The starting design was a minibinder against a PucR family transcriptional regulator from an Actinomycetales bacterium, possibly a single domain of that protein.

Target: MTFEDLPKNFITLPITTPGLAPDLVDLFFRETDRAADSLLLIPAGEDGIVPRDVGPIVIGGVDWRCPDPERERTLRHLAQLGIPKAIVAFGSERWIAPHVLRRWRDTAATQFTAGGTEVVGVFVANMSEVVDISVGPIPVLRAA

Starting binder: MPDDPGNFYIRFYDPDLTSYTFYFDKNPDDEDPFSRLIKFEIDGDEIDLDDPGITVIPILIGDDPAYLITYKNKDGETRTFLVPTQ

The binder's first strand ran alongside the target strand I57–G60, with backbone hydrogen bonds from binder Y9, R11 and Y13. Their side chains reached toward target R30, D33, A36 and P56, while binder I10 and F12 rested on target I59 and I57. Binder K26, D64 and P84 met the target helix bearing E70, R76 and H77.

All structures here, and every gain, loss or tie, are computational estimates rather than measurements. Each round's substitutions were made in the binder and compared with the working design, the best up to that point.

## Round 1

I10→V, D64→E and Q86→E came first. I10 had rested on target I59, D64 had formed a salt bridge with target R76 and touched H77, and Q86 had grazed target R73 and T74.

Predicted binding was much weaker, and the starting design stayed. V10 still met target I59, and E64 even added a salt bridge to target R73. However, E86 put negative charge near target E70, and that repulsion or the smaller valine may have outweighed the gain.

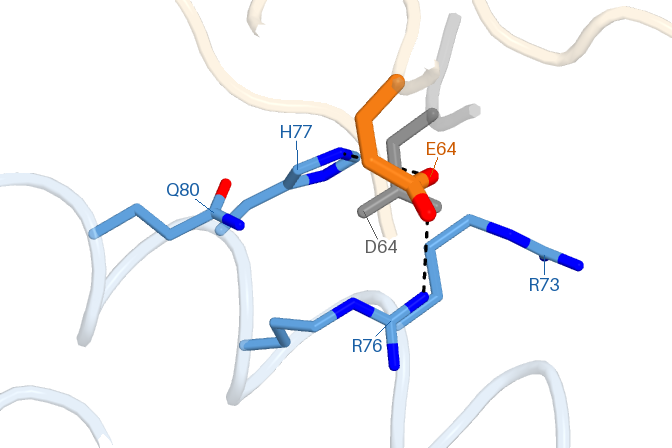
D64→E beside target R73, R76, H77 and Q80, with the old side chain gray, the new one orange and target residues blue. The close-ups each come from a single predicted structure, whose polar contacts are dashed; the text counts only contacts that most of the models share.

## Round 2

I10→K and Y13→K were combined with D64→Y. I10 and D64 had their original partners, and Y13 had lain on target P56 and hydrogen-bonded to R30.

The variant was far inferior by the score and was dropped. It could not be placed reliably on the target. Burying a lysine against target I59, bringing another near R30 and giving up the R76 salt bridge were all plausible costs.

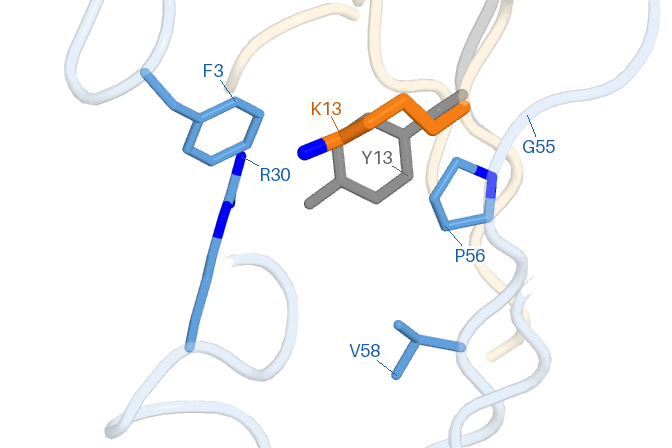
Y13→K, laid onto the earlier design's pose, near target R30, G55, P56 and V58.

## Round 3

The substitutions were Y9→S, F12→I and D16→E. Y9 had hydrogen-bonded to target D33 and covered A36 and G60, F12 had touched target I57, and D16 had no lasting partner.

Weaker predicted binding left the working design unchanged. I12 still met target I57, but binder I10 lost target I59. S9 bonded only to the backbone of target G60, probably being too short to replace tyrosine's ring and distant hydroxyl.

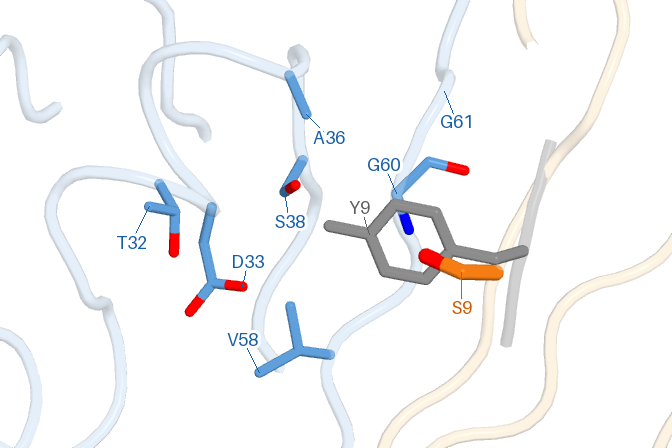
Y9→S among target D33, A36 and G60.

## Round 4

This round made K26→R, P84→L and Q86→L. K26 had paired with target E70, P84 had sat on target H77, and Q86 had skimmed target R73 and T74.

The result was superior by the score and became the working design. R26 hydrogen-bonded to the backbone of target G61, L84 stayed on target H77, and L86 reached target I59. Added nonpolar contact may have helped, though no substitution was tested alone.

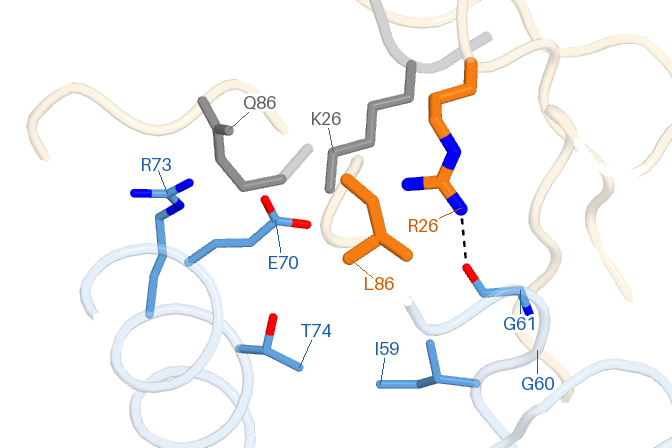
Q86→L and K26→R near target I59, G61, E70 and T74.

## Round 5

F8→Y came with T21→D and I57→T. F8 had only brushed target G60 and G61, and the other two had no regular target contact.

Predicted binding strengthened, so all three were kept. Y8 remained peripheral, and D21 just reached target R30. Elsewhere, binder Y13 bonded to the backbone of target F28, and binder S19 to target R30, suggesting an indirect benefit from a settling of the interface.

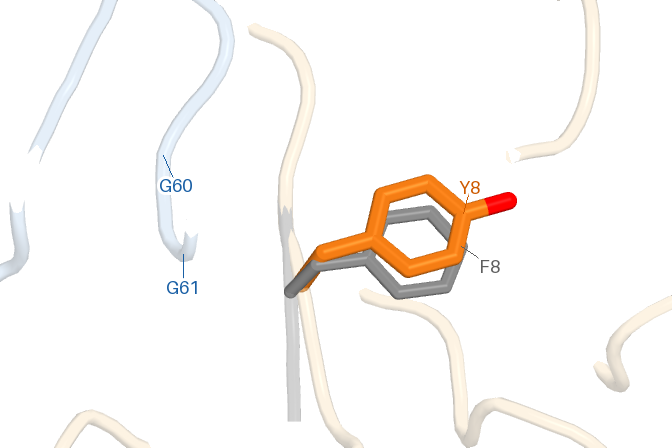
F8→Y beside target G60 and G61.

## Round 6

Next were Y9→W, D64→T and T85→H. Y9 had bonded to target D33 and covered A36, D64 had engaged target R76 and H77, and T85 had grazed target H77.

By the score, this set was far inferior, and it was discarded. W9 lay against target D33 without the hydrogen bond. T64 bonded to target Q80 but could not form the salt bridge, and H85 had no partner. Losing two specific polar interactions was the likely cost.

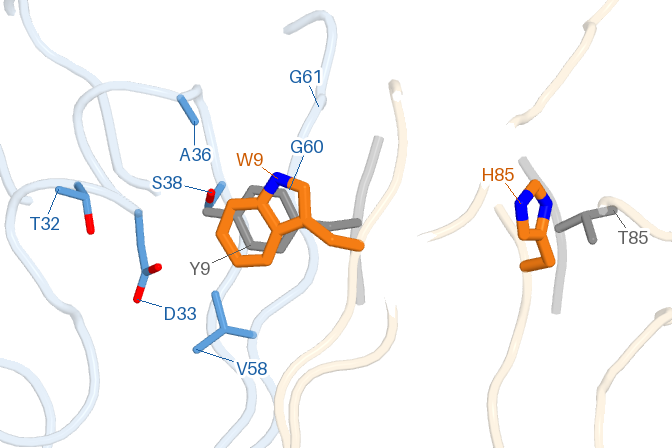
Y9→W and T85→H, with target D33, A36, V58 and G60 drawn.

## Round 7

Y9→L, R26→L and L84→Y were tried together. Y9 had held target D33 and A36, R26 had bonded to target G61 and E70, and L84 had rested on target H77.

Predicted binding became much weaker, and none was retained. Y84 added a hydrogen bond to target Q80, but L26 lost its partners and L9 kept only the backbone bond. Like serine and tryptophan, leucine at position 9 missed target D33's hydrogen bond, pointing to a role for the tyrosine hydroxyl.

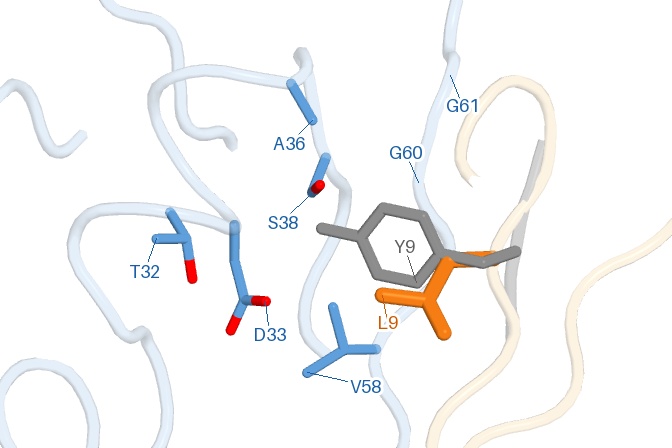
Y9→L near target D33, A36 and G60.

## Round 8

N7→K was paired with the reversion Y8→F. Both old residues had lightly touched target G61, and Y8 also G60.

The score was essentially unchanged, and the working design stood. Both new side chains remained marginal, suggesting that the position 8 hydroxyl mattered little. Binder R26 lost its bond to target G61 while binder D64 gained contact with target R73.

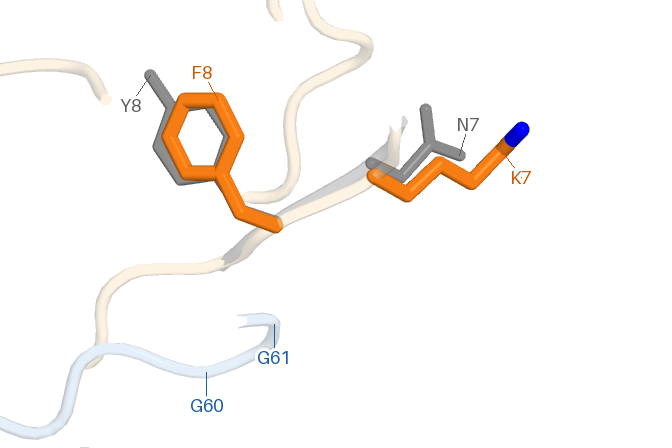
Y8→F and N7→K beside target G60 and G61.

## Round 9

This variant carried N7→Q, Y13→M and L86→V. N7 had grazed target G61, Y13 had bonded to the target F28 backbone and packed against F28 and P56, and L86 had touched target T74.

It was far inferior by the score and was set aside. M13 kept target P56 but lost F28, Q7 had no partner, and V86 left target T74. The missing aromatic ring and hydroxyl at position 13 were a likely contributor.

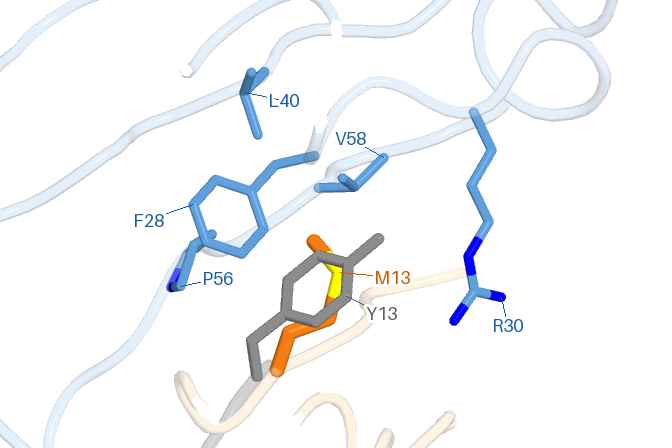
Y13→M near target F28, R30 and P56.

## Round 10

P2→V, R11→D and R26→L followed. P2 had no consistent contact. R11 had formed a salt bridge with target D33 while lying against R30, and R26 had engaged target G61 and E70.

Much weaker predicted binding ruled the set out, and no dependable binding position emerged. Aspartate at position 11 would face the like charge of target D33, probably a worse match than arginine beside R30.

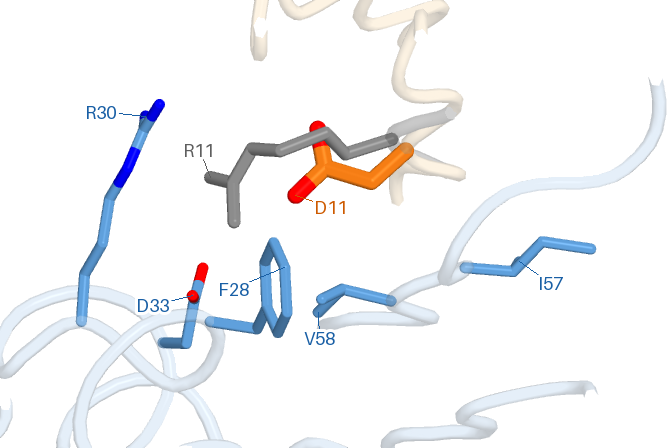
R11→D, laid onto the earlier design's pose, near target R30, D33 and V58.

## Round 11

The changes were P2→L, I61→V and T85→S. P2 and I61 had no steady partners, and T85 had skimmed target H77.

This combination proved superior by the score and was carried forward. The new residues only grazed the target, but binder L82 now packed against target H77 and bonded to it through its backbone, and binder D64 met target R73. A closer fit along that helix may explain the gain.

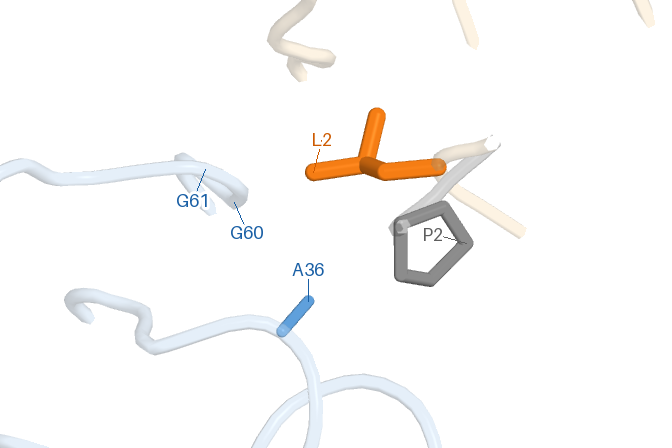
P2→L near target A36, G60 and G61.

## Round 12

R11→T, Y13→L and L84→Q were introduced. R11 had engaged target D33 and R30, Y13 target F28 and P56, and L84 target T74 and H77.

Predicted binding was far weaker, so the working design stayed. The strand's backbone bonds survived, but T11 lacked the salt bridge and L13 could not hydrogen-bond to target F28. Q84 lost target T74, and binder L82 left target H77. Strand pairing alone appeared insufficient.

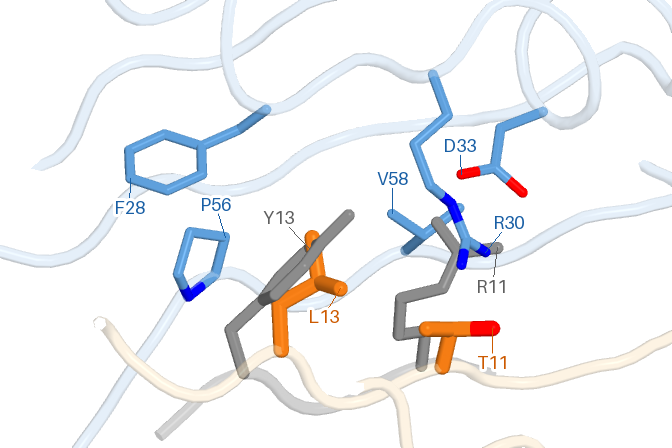
Y13→L and R11→T among target F28, R30, D33 and P56.

## Round 13

Y13→L was tried with D64→Q and P65→E. Y13 had held target F28 and P56, D64 had met target R73 and R76, and P65 had brushed target R73.

The score placed this variant far below the working design, which remained. L13 packed but again lacked the bond to target F28. Neutral Q64 traded the arginines for target H77 and Q80, and E65 had no partner. The new hydrogen bonds apparently did not repay these losses.

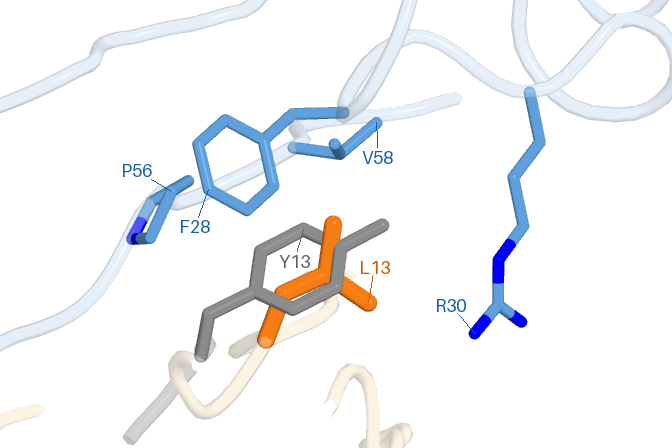
Y13→L beside target F28, R30 and P56.

## Round 14

M1→S and G6→N altered the amino-terminal loop. M1 had grazed target T32, and G6 had no persistent contact.

Predicted binding was stronger, and both joined the working design. S1 made a backbone hydrogen bond with target A35, perhaps securing the chain end, while N6 stayed clear. Binder R26 lost its salt bridge with target E70, suggesting that the pair was dispensable.

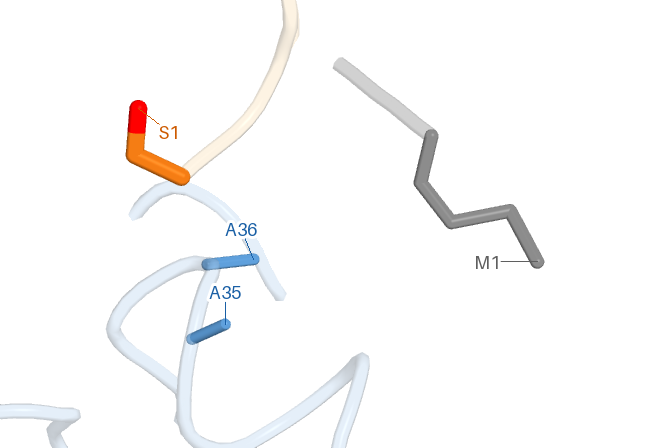
M1→S near target A35 and A36, with the old binder laid onto the new pose.

## Round 15

Y8→Q, S19→D and A66→H were combined. Y8 had skimmed target G60 and G61, S19 had bonded to target R30, and A66 had grazed target H77.

The variant was far inferior by the score and went no further. Yet Q8 bonded to target G61, D19 formed a salt bridge with target R30, and H66 bonded to target H77. Those contacts do not explain the decline, although binder L17's loss of packing against target F10 and F28 might.

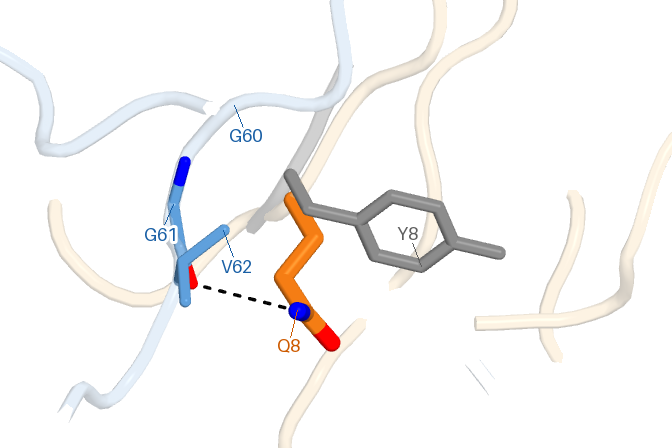
Y8→Q beside target G60, G61 and V62.

## Round 16

This round made F12→Y, S19→Y and L84→M. F12 had rested on target I57, S19 had bonded to target R30, and L84 had lain on target T74 and H77.

Predicted binding weakened, and the set was dropped. Both tyrosines kept their predecessors' partners, and M84 reached target I59 and L78. However, positions 82 and 84 lost their backbone bonds to target H77, and binder R11 no longer packed against target R30, so the larger side chains may have disturbed their neighbours.

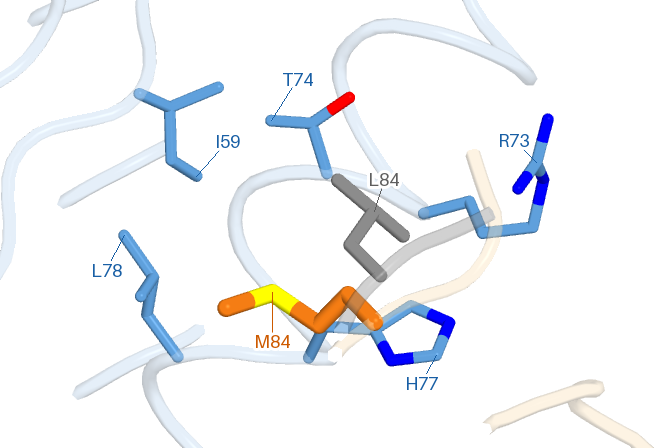
L84→M among target I59, T74, H77 and L78.

## Round 17

S1→M, L2→K and L86→Q changed both chain ends. S1 had bonded to target A35, L2 had brushed target A36 and G61, and L86 had grazed target E70, R73 and T74.

The result was far inferior by the score and was not adopted. M1 and Q86 had no stable partners, and K2 only skimmed target A36. Binder L82 lost target H77, and binder L84 lost target T74, suggesting that the ends helped seat the binder.

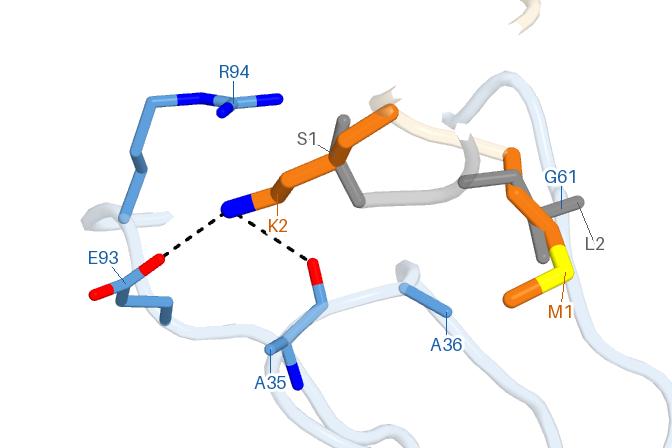
L2→K and S1→M near target A35, A36 and G61.

## The final design

The best design came from round 14 and held the substitutions from rounds 4, 5, 11 and 14. Its modelled interface was confident, and its predicted binding was much stronger than the starting design's.

Final binder: SLDDPNNYYIRFYDPDLTSYDFYFDRNPDDEDPFSRLIKFEIDGDEIDLDDPGITVTPILVGDDPAYLITYKNKDGETRTFLVLSL

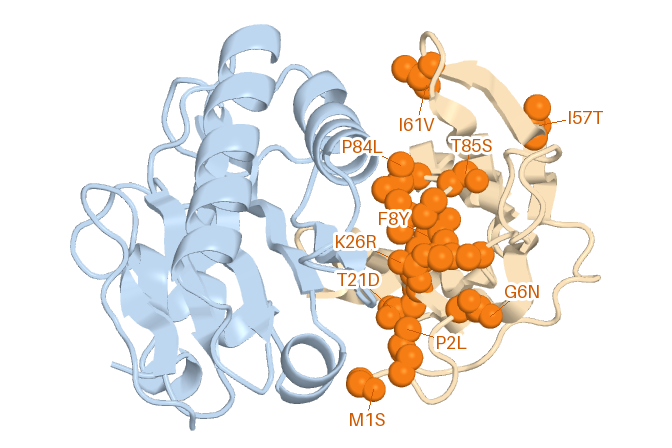
The final complex, with the target pale blue, the binder pale orange and side chains differing from the start as orange spheres.

Because substitutions came in groups, preferences at single positions are inferences. The predictions favored a binder strand paired with target P56–G60, carrying tyrosine at 9 for target D33 and A36, arginine at 11 for D33, and tyrosine at 13 for F28 and P56. Nonpolar binder I10, F12 and L17 covered target I59, I57, F10 and F28, and a small serine at 19 suited target R30. Along the target helix, the favored designs had aspartate at 64 for R76 and leucines at 82 and 84 against H77. Serine at 1 and leucines at 2 and 86 accompanied gains at the ends.

The predictions argued against replacing binder Y9, R11, Y13 or D64, placing acids near target D33 or E70, and adding polar contacts at the expense of existing packing.